An antibody Fv against a QacR C-terminal domain-containing protein

The surface this antibody covers is mostly helical, with a short loop running through it, and mixes acidic side chains with a few hydrophobic ones. It belongs to the transcription regulator QacR C-terminal domain-containing protein from Pelotomaculum. All structures here, and every verdict on whether a mutation helps, hurts or leaves binding alone, come from computation rather than measurement.

The target sequence: MFLYLEEQTFTEWWEQLDKIFSHCESVTEKLYAYGDFISGIERPLNSAEREFIGKVGTDSEAGKKFVAIVNKSFENIKKFISEGIASGECRNENLFELSFIISCFYSGLSRYSSYMMDKEASKVLYRKATTLLLHGISPRSGT

The starting Fv: VH: EVQLEESGGGLVTPGGSLRLSCAASGYTFDNSLLSWVRQTPEKRLEWVAFILSDVNYTSYPDTVKGRFTISRDDAKNTLYLQMSSLQSEDTAMYYCTRSIKGESFYWGRGTTLTVSS VL: QAVVTQESALTTSPGETVTLTCRSSTGAITTGDMANWVQEKPDHLFTGLIGATNNRFAGVPVRFSGSLIGGKAALTITGAQTEDEAIYFCALRTYFRWVFGGGTKLTVL

Predicted structure:
Amino acid sequence: MFLYLEEQTFTEWWEQLDKIFSHCESVTEKLYAYGDFISGIERPLNSAEREFIGKVGTDSEAGKKFVAIVNKSFENIKKFISEGIASGECRNENLFELSFIISCFYSGLSRYSSYMMDKEASKVLYRKATTLLLHGISPRSGT
Amino acid sequence: EVQLEESGGGLVTPGGSLRLSCAASGYTFDNSLLSWVRQTPEKRLEWVAFILSDVNYTSYPDTVKGRFTISRDDAKNTLYLQMSSLQSEDTAMYYCTRSIKGESFYWGRGTTLTVSS
Amino acid sequence: QAVVTQESALTTSPGETVTLTCRSSTGAITTGDMANWVQEKPDHLFTGLIGATNNRFAGVPVRFSGSLIGGKAALTITGAQTEDEAIYFCALRTYFRWVFGGGTKLTVL
């Protein structure tokens, strides 16, 4: 029951994101849209996730399946970052490391913003954070 | 040719409410960035709201956030702008716009909103 | 918040080449700003001309072209015609949000 619902939730999120991304003309737009999307997510299964992982552990068959479901979001982020490298919008750096840092960046915002601020303030924070991230990952001339 | 036809404008007292409509003809909203844009009496253009055609993703500038709501009815091929707590600075010609990525930027003929005592 | 600045008015003659410019307060305009150009004619007739910096929309005369020049977005009318007398707005797009310039009134005499 839990793993089925969790997989459906992530699938639905990425279906919505793919529709939004189809309107984007740059990875810059995709990153802003991604941040807006993540800041607005309702997390009805958060307590169930923590309880599930606490019971089964990450090394169990059920735990490994859960990790595989979550890891699909990382692969999706890696996919659109690779598009940005190919287009020259992002620095040509280690794709895994860049995508991992970006994933952790938004995950960290999600964790702490849910404790500390309302949804509207969170959206403002995510937009500012995306701007900061873009300054760090964009190619720079003038070296 | 896509035609966008706004309606529902009028005279409203401050604090009032009004809903604008935009009907598209000869074309569906599919694959579109749909927006309301207003032109003030000073002839300045201001973005007011957007919605994507195939996902409920919206945004508003701070000047109208909390007072205006954009929506669409895909079955009727119609875009809406629900406005509340109207003020004199909301007086403008309101345009429905449709942007298709890399192809077009269509505008309606507009509908007038006047907020006056 | 970005402020988009355009010339308030320009005058040209039929057959002349004229260039309208668009500047952002936040820095140089790049292809990532998705510059659009929109023409307003009398009775509130708005027509999209150029999108994504330099993409001419279908049905727009070839005399209209878009570019980036010196960190500004530019609309060039090569061989202006009397019917080109209008107000031209620059619009920048940041993740679906439009920011408009003040418009340039072009007079063709």

HC and LC mark the antibody's heavy and light chains, each numbered sequentially; residues with neither label are the target's. Each mutant is built on and compared with the baseline, the best design so far.

At the start, CDR-H2 covers K19, I20, H23, A33 and D36. CDR-L3 lies against I20, H23, C24 and Y32 and makes salt bridges to E29 and D36. CDR-H3 and CDR-L1 meet at E25, and the framework residue HC K65 pairs with E120.

HC E103K, applied to this binder, yields a tighter predicted binder and becomes the baseline. Neither glutamate nor lysine at this CDR-H3 position holds a steady contact with the target. The gain may be electrostatic at longer range, since a negative charge turns positive on a loop that approaches an acidic patch.

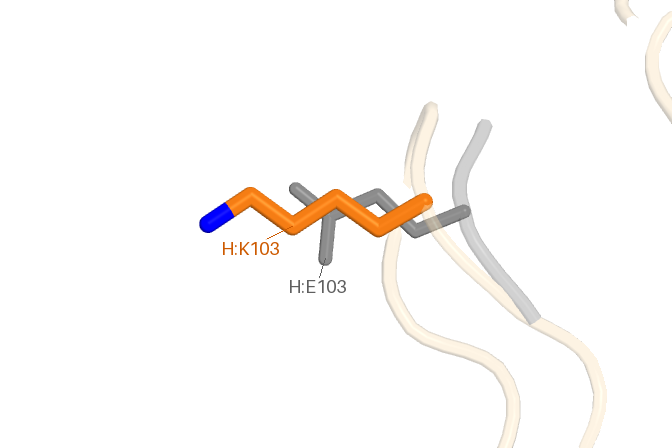
HC E103K, with no target residue near enough to draw; close-ups show old side chains in gray, new ones in orange and target residues in blue. Dashes in these pictures mark polar contacts in a single prediction; the text goes by what most predictions agree on, which may be fewer bonds.

Swapped into the baseline, HC L33Y severely impairs predicted binding and is dropped. The CDR-H1 leucine only grazes H23, and the tyrosine mutant cannot be placed on the target with confidence. So faint an original contact does not explain so large a loss.

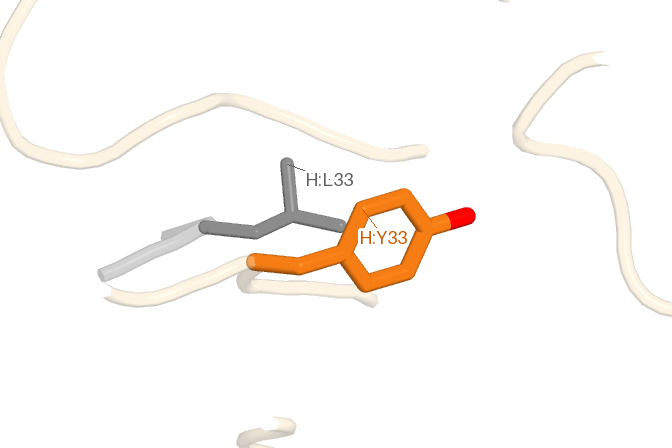
HC L33Y, with no target residue close enough to appear.

With HC L52W and LC I29V, the Fv is likely a far poorer binder, and the baseline stays. HC L52 in CDR-H2 rests against I20 and H23, whereas LC I29 in CDR-L1 has no lasting contact. The mutant has no reliable pose. An indole may be too bulky for the leucine's place, though the two mutations are not separated.

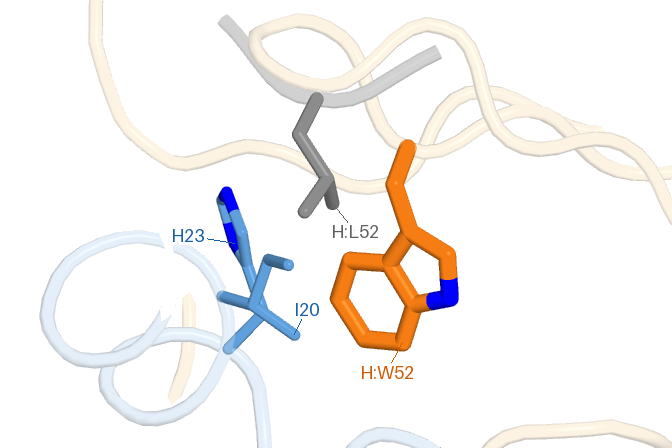
HC L52W beside I20 and H23.

HC N31D with HC L52W is worth a look, because it sharply impairs modelled binding, and it too is discarded. HC N31 in CDR-H1 merely brushes H23, and again no convincing complex forms. Two failures now share the tryptophan, which strengthens the suspicion that it crowds I20 and H23.

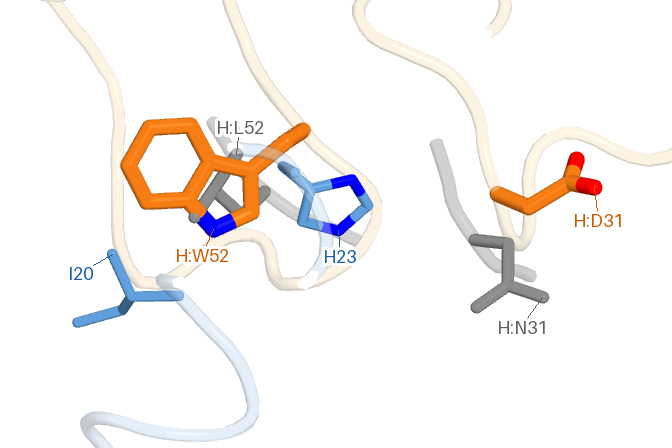
HC L52W and HC N31D, shown with I20 and H23.

With LC M34T and LC Y95F, the predicted interaction is reinforced, and both join the baseline. In CDR-L1, the shorter threonine keeps methionine's contact with E25. In CDR-L3, phenylalanine retains tyrosine's backbone hydrogen bond to E29 and its packing on Y32, and also reaches R127. LC T94 now leans on Y32 as well. Closer packing there could account for the gain, but neither mutation can claim it alone.

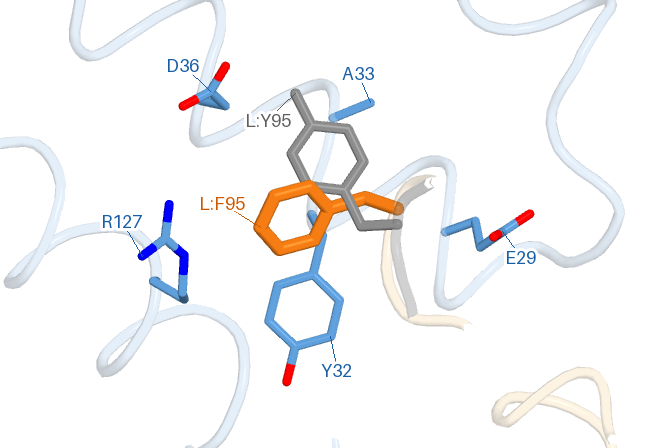
LC Y95F among E29, Y32, A33, D36 and R127.

The mutant carrying LC T34Q and LC F95Y loses predicted strength against the baseline and is set aside. Glutamine still touches E25 and adds a hydrogen bond to E29, while tyrosine keeps all of phenylalanine's partners. The contacts therefore do not explain the loss, and an extra hydrogen bond is no guarantee of improvement.

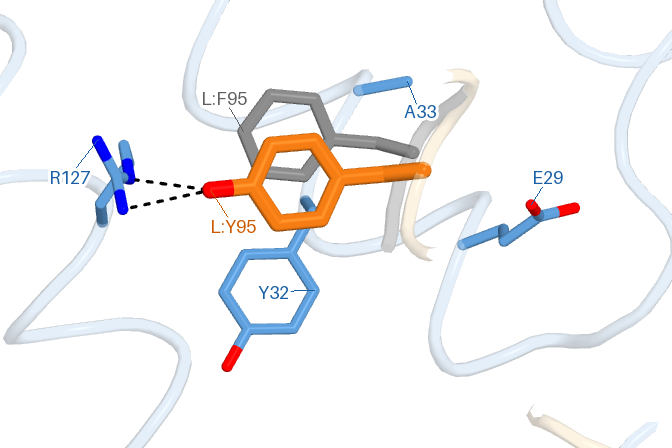
LC F95Y with E29, Y32, A33 and R127.

LC F95Y together with LC F96Y yields a much looser predicted binder, so both phenylalanines stay. LC Y95 gives up E29 and R127, keeps Y32 and hydrogen-bonds to D36. LC Y96 preserves the packing on I20, H23 and C24 and adds a hydrogen bond to the I20 backbone, while CDR-H2 picks up contacts with Q16 and K19. Perhaps the hydroxyls cost more to strip of water than their bonds repay. Both recent losers restore LC Y95, though never by itself.

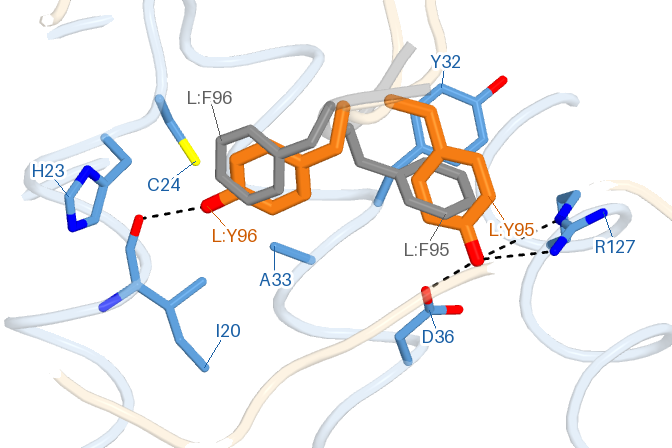
LC F96Y and LC F95Y with I20, H23, C24, Y32, A33, D36 and R127.

Swapped in alone, HC N31D does not appreciably alter predicted binding and is not kept. Asparagine skims H23, and aspartate skims S22 and H23, as suits a position on the rim. Although the baseline has since changed, this points further to HC L52W as the trouble in their earlier pairing.

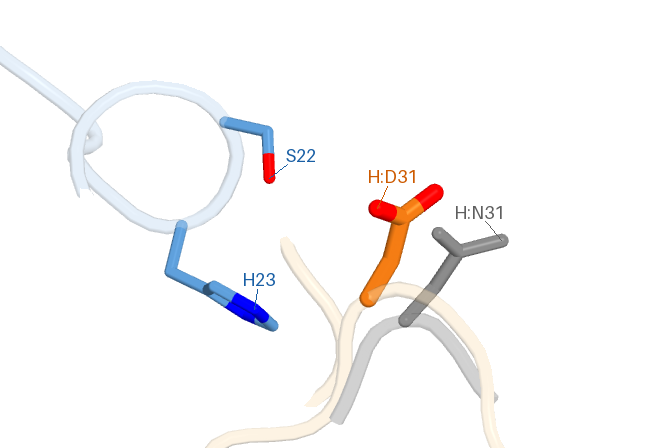
HC N31D near S22 and H23.

HC L33Y in the present baseline is likely on par with it, and is not adopted. Like leucine, tyrosine hardly reaches H23. LC F96 gains packing on E29, while LC R93 loses its salt bridge to E25 and LC T94 leaves Y32. The earlier collapse evidently does not mean that tyrosine cannot fit here; the outcome may depend on the background, or on uncertainty in the pose.

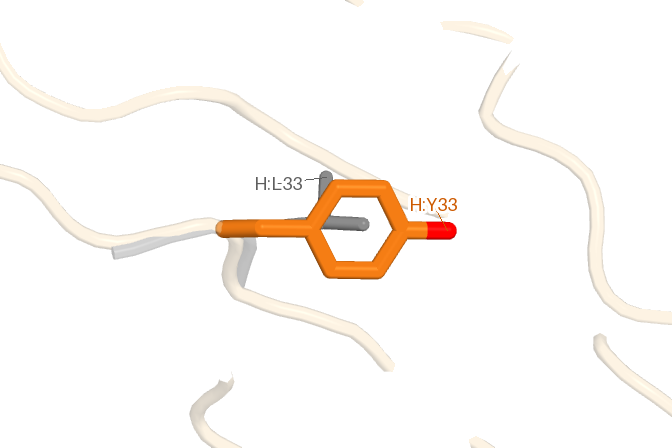
HC L33Y, with no target residue within drawing range.

HC S99K with LC F95I is worth a look, because it improves predicted binding, and the pair is carried forward. In CDR-H3, a serine that scarcely reaches E25 becomes a lysine long enough to form a salt bridge with it. Isoleucine trades the E29 backbone bond and R127 contact for packing on A33 and D36, keeping Y32. LC T34 gains a hydrogen bond to E29 as LC F96 loses one. The new charge pair is an appealing explanation, but the isoleucine may contribute too.

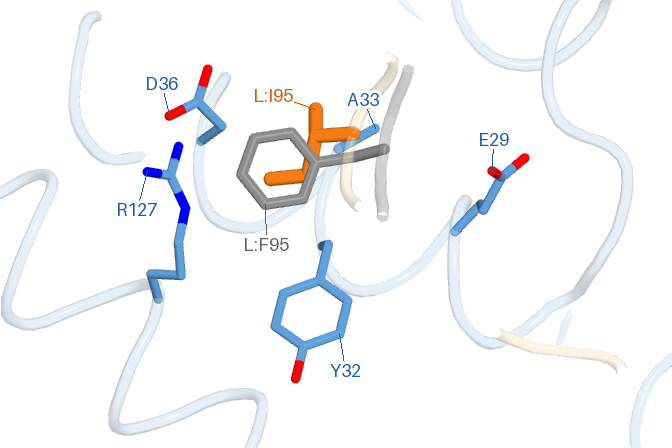
LC F95I against E29, Y32, A33, D36 and R127.

Due to HC S53P, the modelled interaction is undermined, and serine stays. Proline turns a glancing CDR-H2 contact with H23 into real packing, but the salt bridge from LC R93 to E25 disappears. The rigid ring may shift how the Fv sits, at a cost to the other chain.

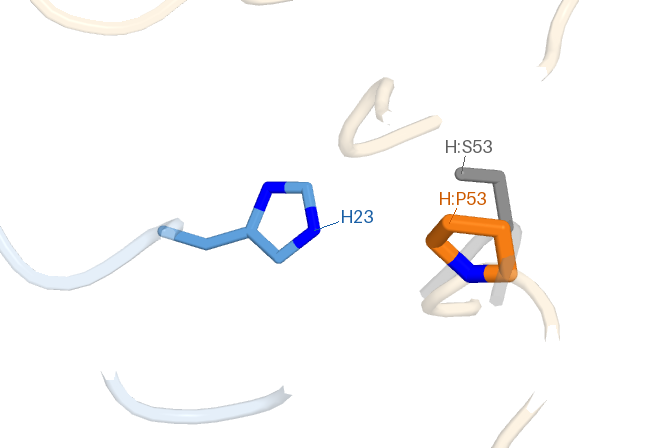
HC S53P next to H23.

The mutant with HC L33Y and LC T31P gains predicted strength and becomes the baseline. The tyrosine still only grazes H23. In CDR-L1, threonine brushes S26 and E89, and proline just S26. The larger changes are elsewhere: HC S59 hydrogen-bonds to R127, HC Y57 packs on A33 and HC K101 on H23, while LC T34 loses its E29 bond, LC I95 leaves Y32 and LC F96 leaves I20. Proline may stiffen the loop usefully, since the tyrosine alone has never helped, but it is not tested separately.

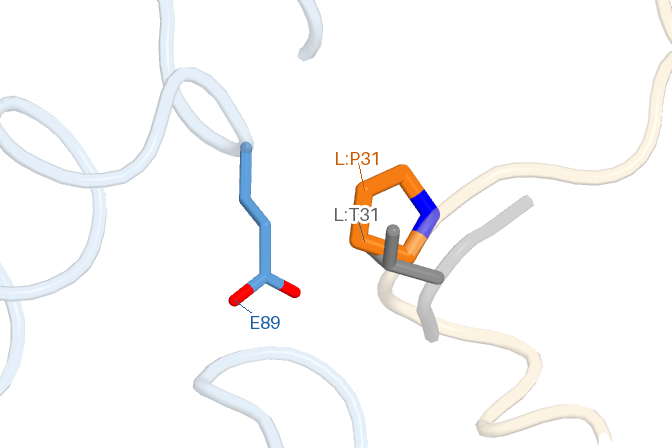
LC T31P near E89.

HC L52T with HC V55E yields a far looser predicted binder and is rejected. Leucine packs on I20 and H23, and valine on K19 and I20; with both replaced, no dependable pose remains. Although glutamate could in principle pair with K19, these polar residues probably strip away the hydrophobic cover over I20.

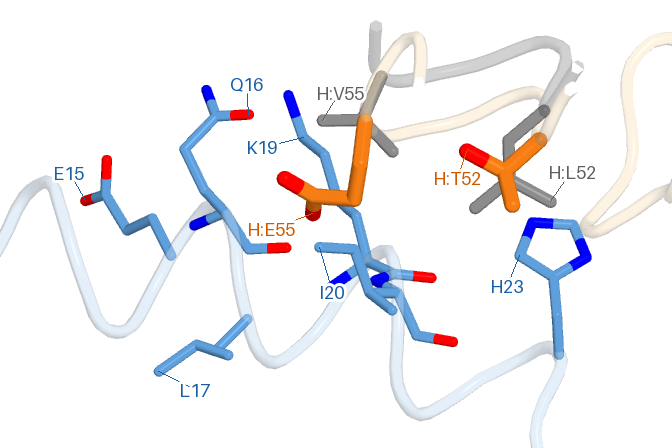
HC V55E and HC L52T laid onto the earlier design's pose, with E15, Q16, L17, K19, I20 and H23.

Swapped into the baseline, HC K99V and LC G32S impair predicted binding and are left behind. Valine has no steady contact, so the lysine's salt bridge to E25 is gone. In CDR-L1, glycine's backbone hydrogen bond to S26 gives way to faint serine contacts with S26, T28 and E89. LC R93 also loses its bonds to E25 and the H23 backbone. Either mutation could be loosening the grip on this loop.

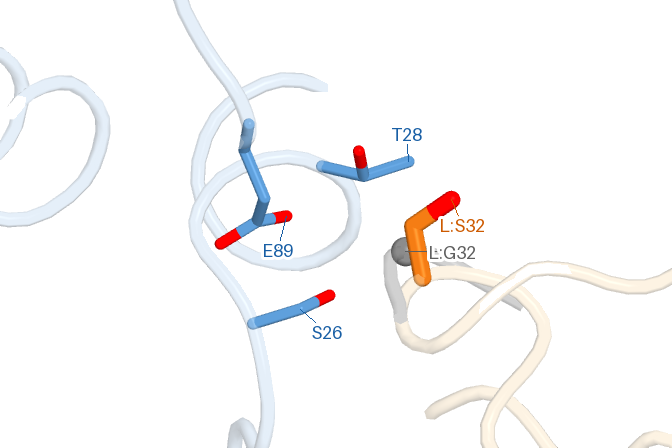
LC G32S beside S26, T28 and E89.

With LC G32D alone, the Fv is likely a far poorer binder, and glycine is retained. Aspartate hydrogen-bonds to T28, but forfeits the S26 bond and sits against the like-charged E89. The bond from HC S59 to R127 also goes, despite some regained CDR-L3 packing. Both replacements at this position lose the S26 bond, suggesting that glycine allows a close backbone approach, with repulsion an added penalty for aspartate.

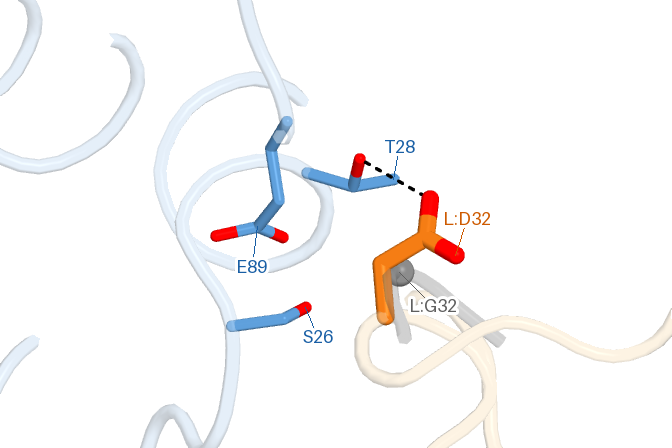
LC G32D with S26, T28 and E89.

The best design overall is thus the baseline set by HC L33Y and LC T31P, which also carries HC S99K, HC E103K, LC M34T and LC Y95I. It is predicted to bind far better than the start, with a confidently modelled interface. In this final model LC I95 lies on H23, C24, E29 and A33, and LC F96 on Y32 and R127, so the exact CDR-L3 pairings are best treated as variable.

Its sequence: VH: EVQLEESGGGLVTPGGSLRLSCAASGYTFDNSYLSWVRQTPEKRLEWVAFILSDVNYTSYPDTVKGRFTISRDDAKNTLYLQMSSLQSEDTAMYYCTRKIKGKSFYWGRGTTLTVSS VL: QAVVTQESALTTSPGETVTLTCRSSTGAITPGDTANWVQEKPDHLFTGLIGATNNRFAGVPVRFSGSLIGGKAALTITGAQTEDEAIYFCALRTIFRWVFGGGTKLTVL

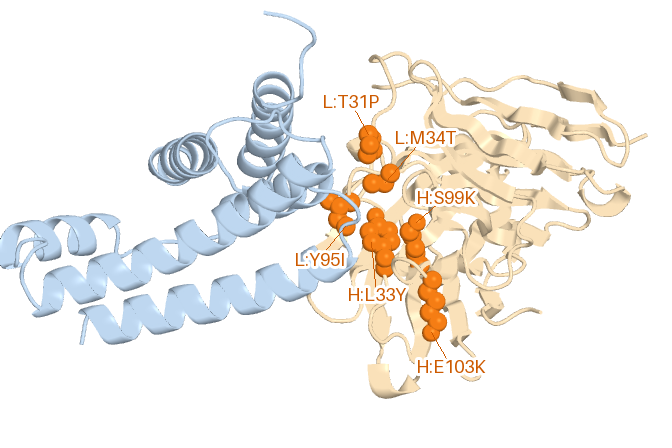
The whole final complex, with the target pale blue, the binder pale orange and side chains that differ from the start as orange spheres.

For this target, the predictions favor positive charge toward E25 and E29, supplied by HC K99 and LC R93, with HC K101 alongside and HC K103 farther off. They favor modest aliphatic side chains at HC 52 and HC 55 over I20, nonpolar residues at LC 95 and LC 96, a small threonine at LC 34, and glycine at LC 32 against S26. HC D54 on H23, HC Y57 on D36, HC S59 on R127 and HC K65 on E120 complete the modelled interface, though none is varied here. The predictions argue against an acid near E89, bulky or polar replacements over I20, proline at HC 53 and paired tyrosines at LC 95 and LC 96, even where the change adds a contact.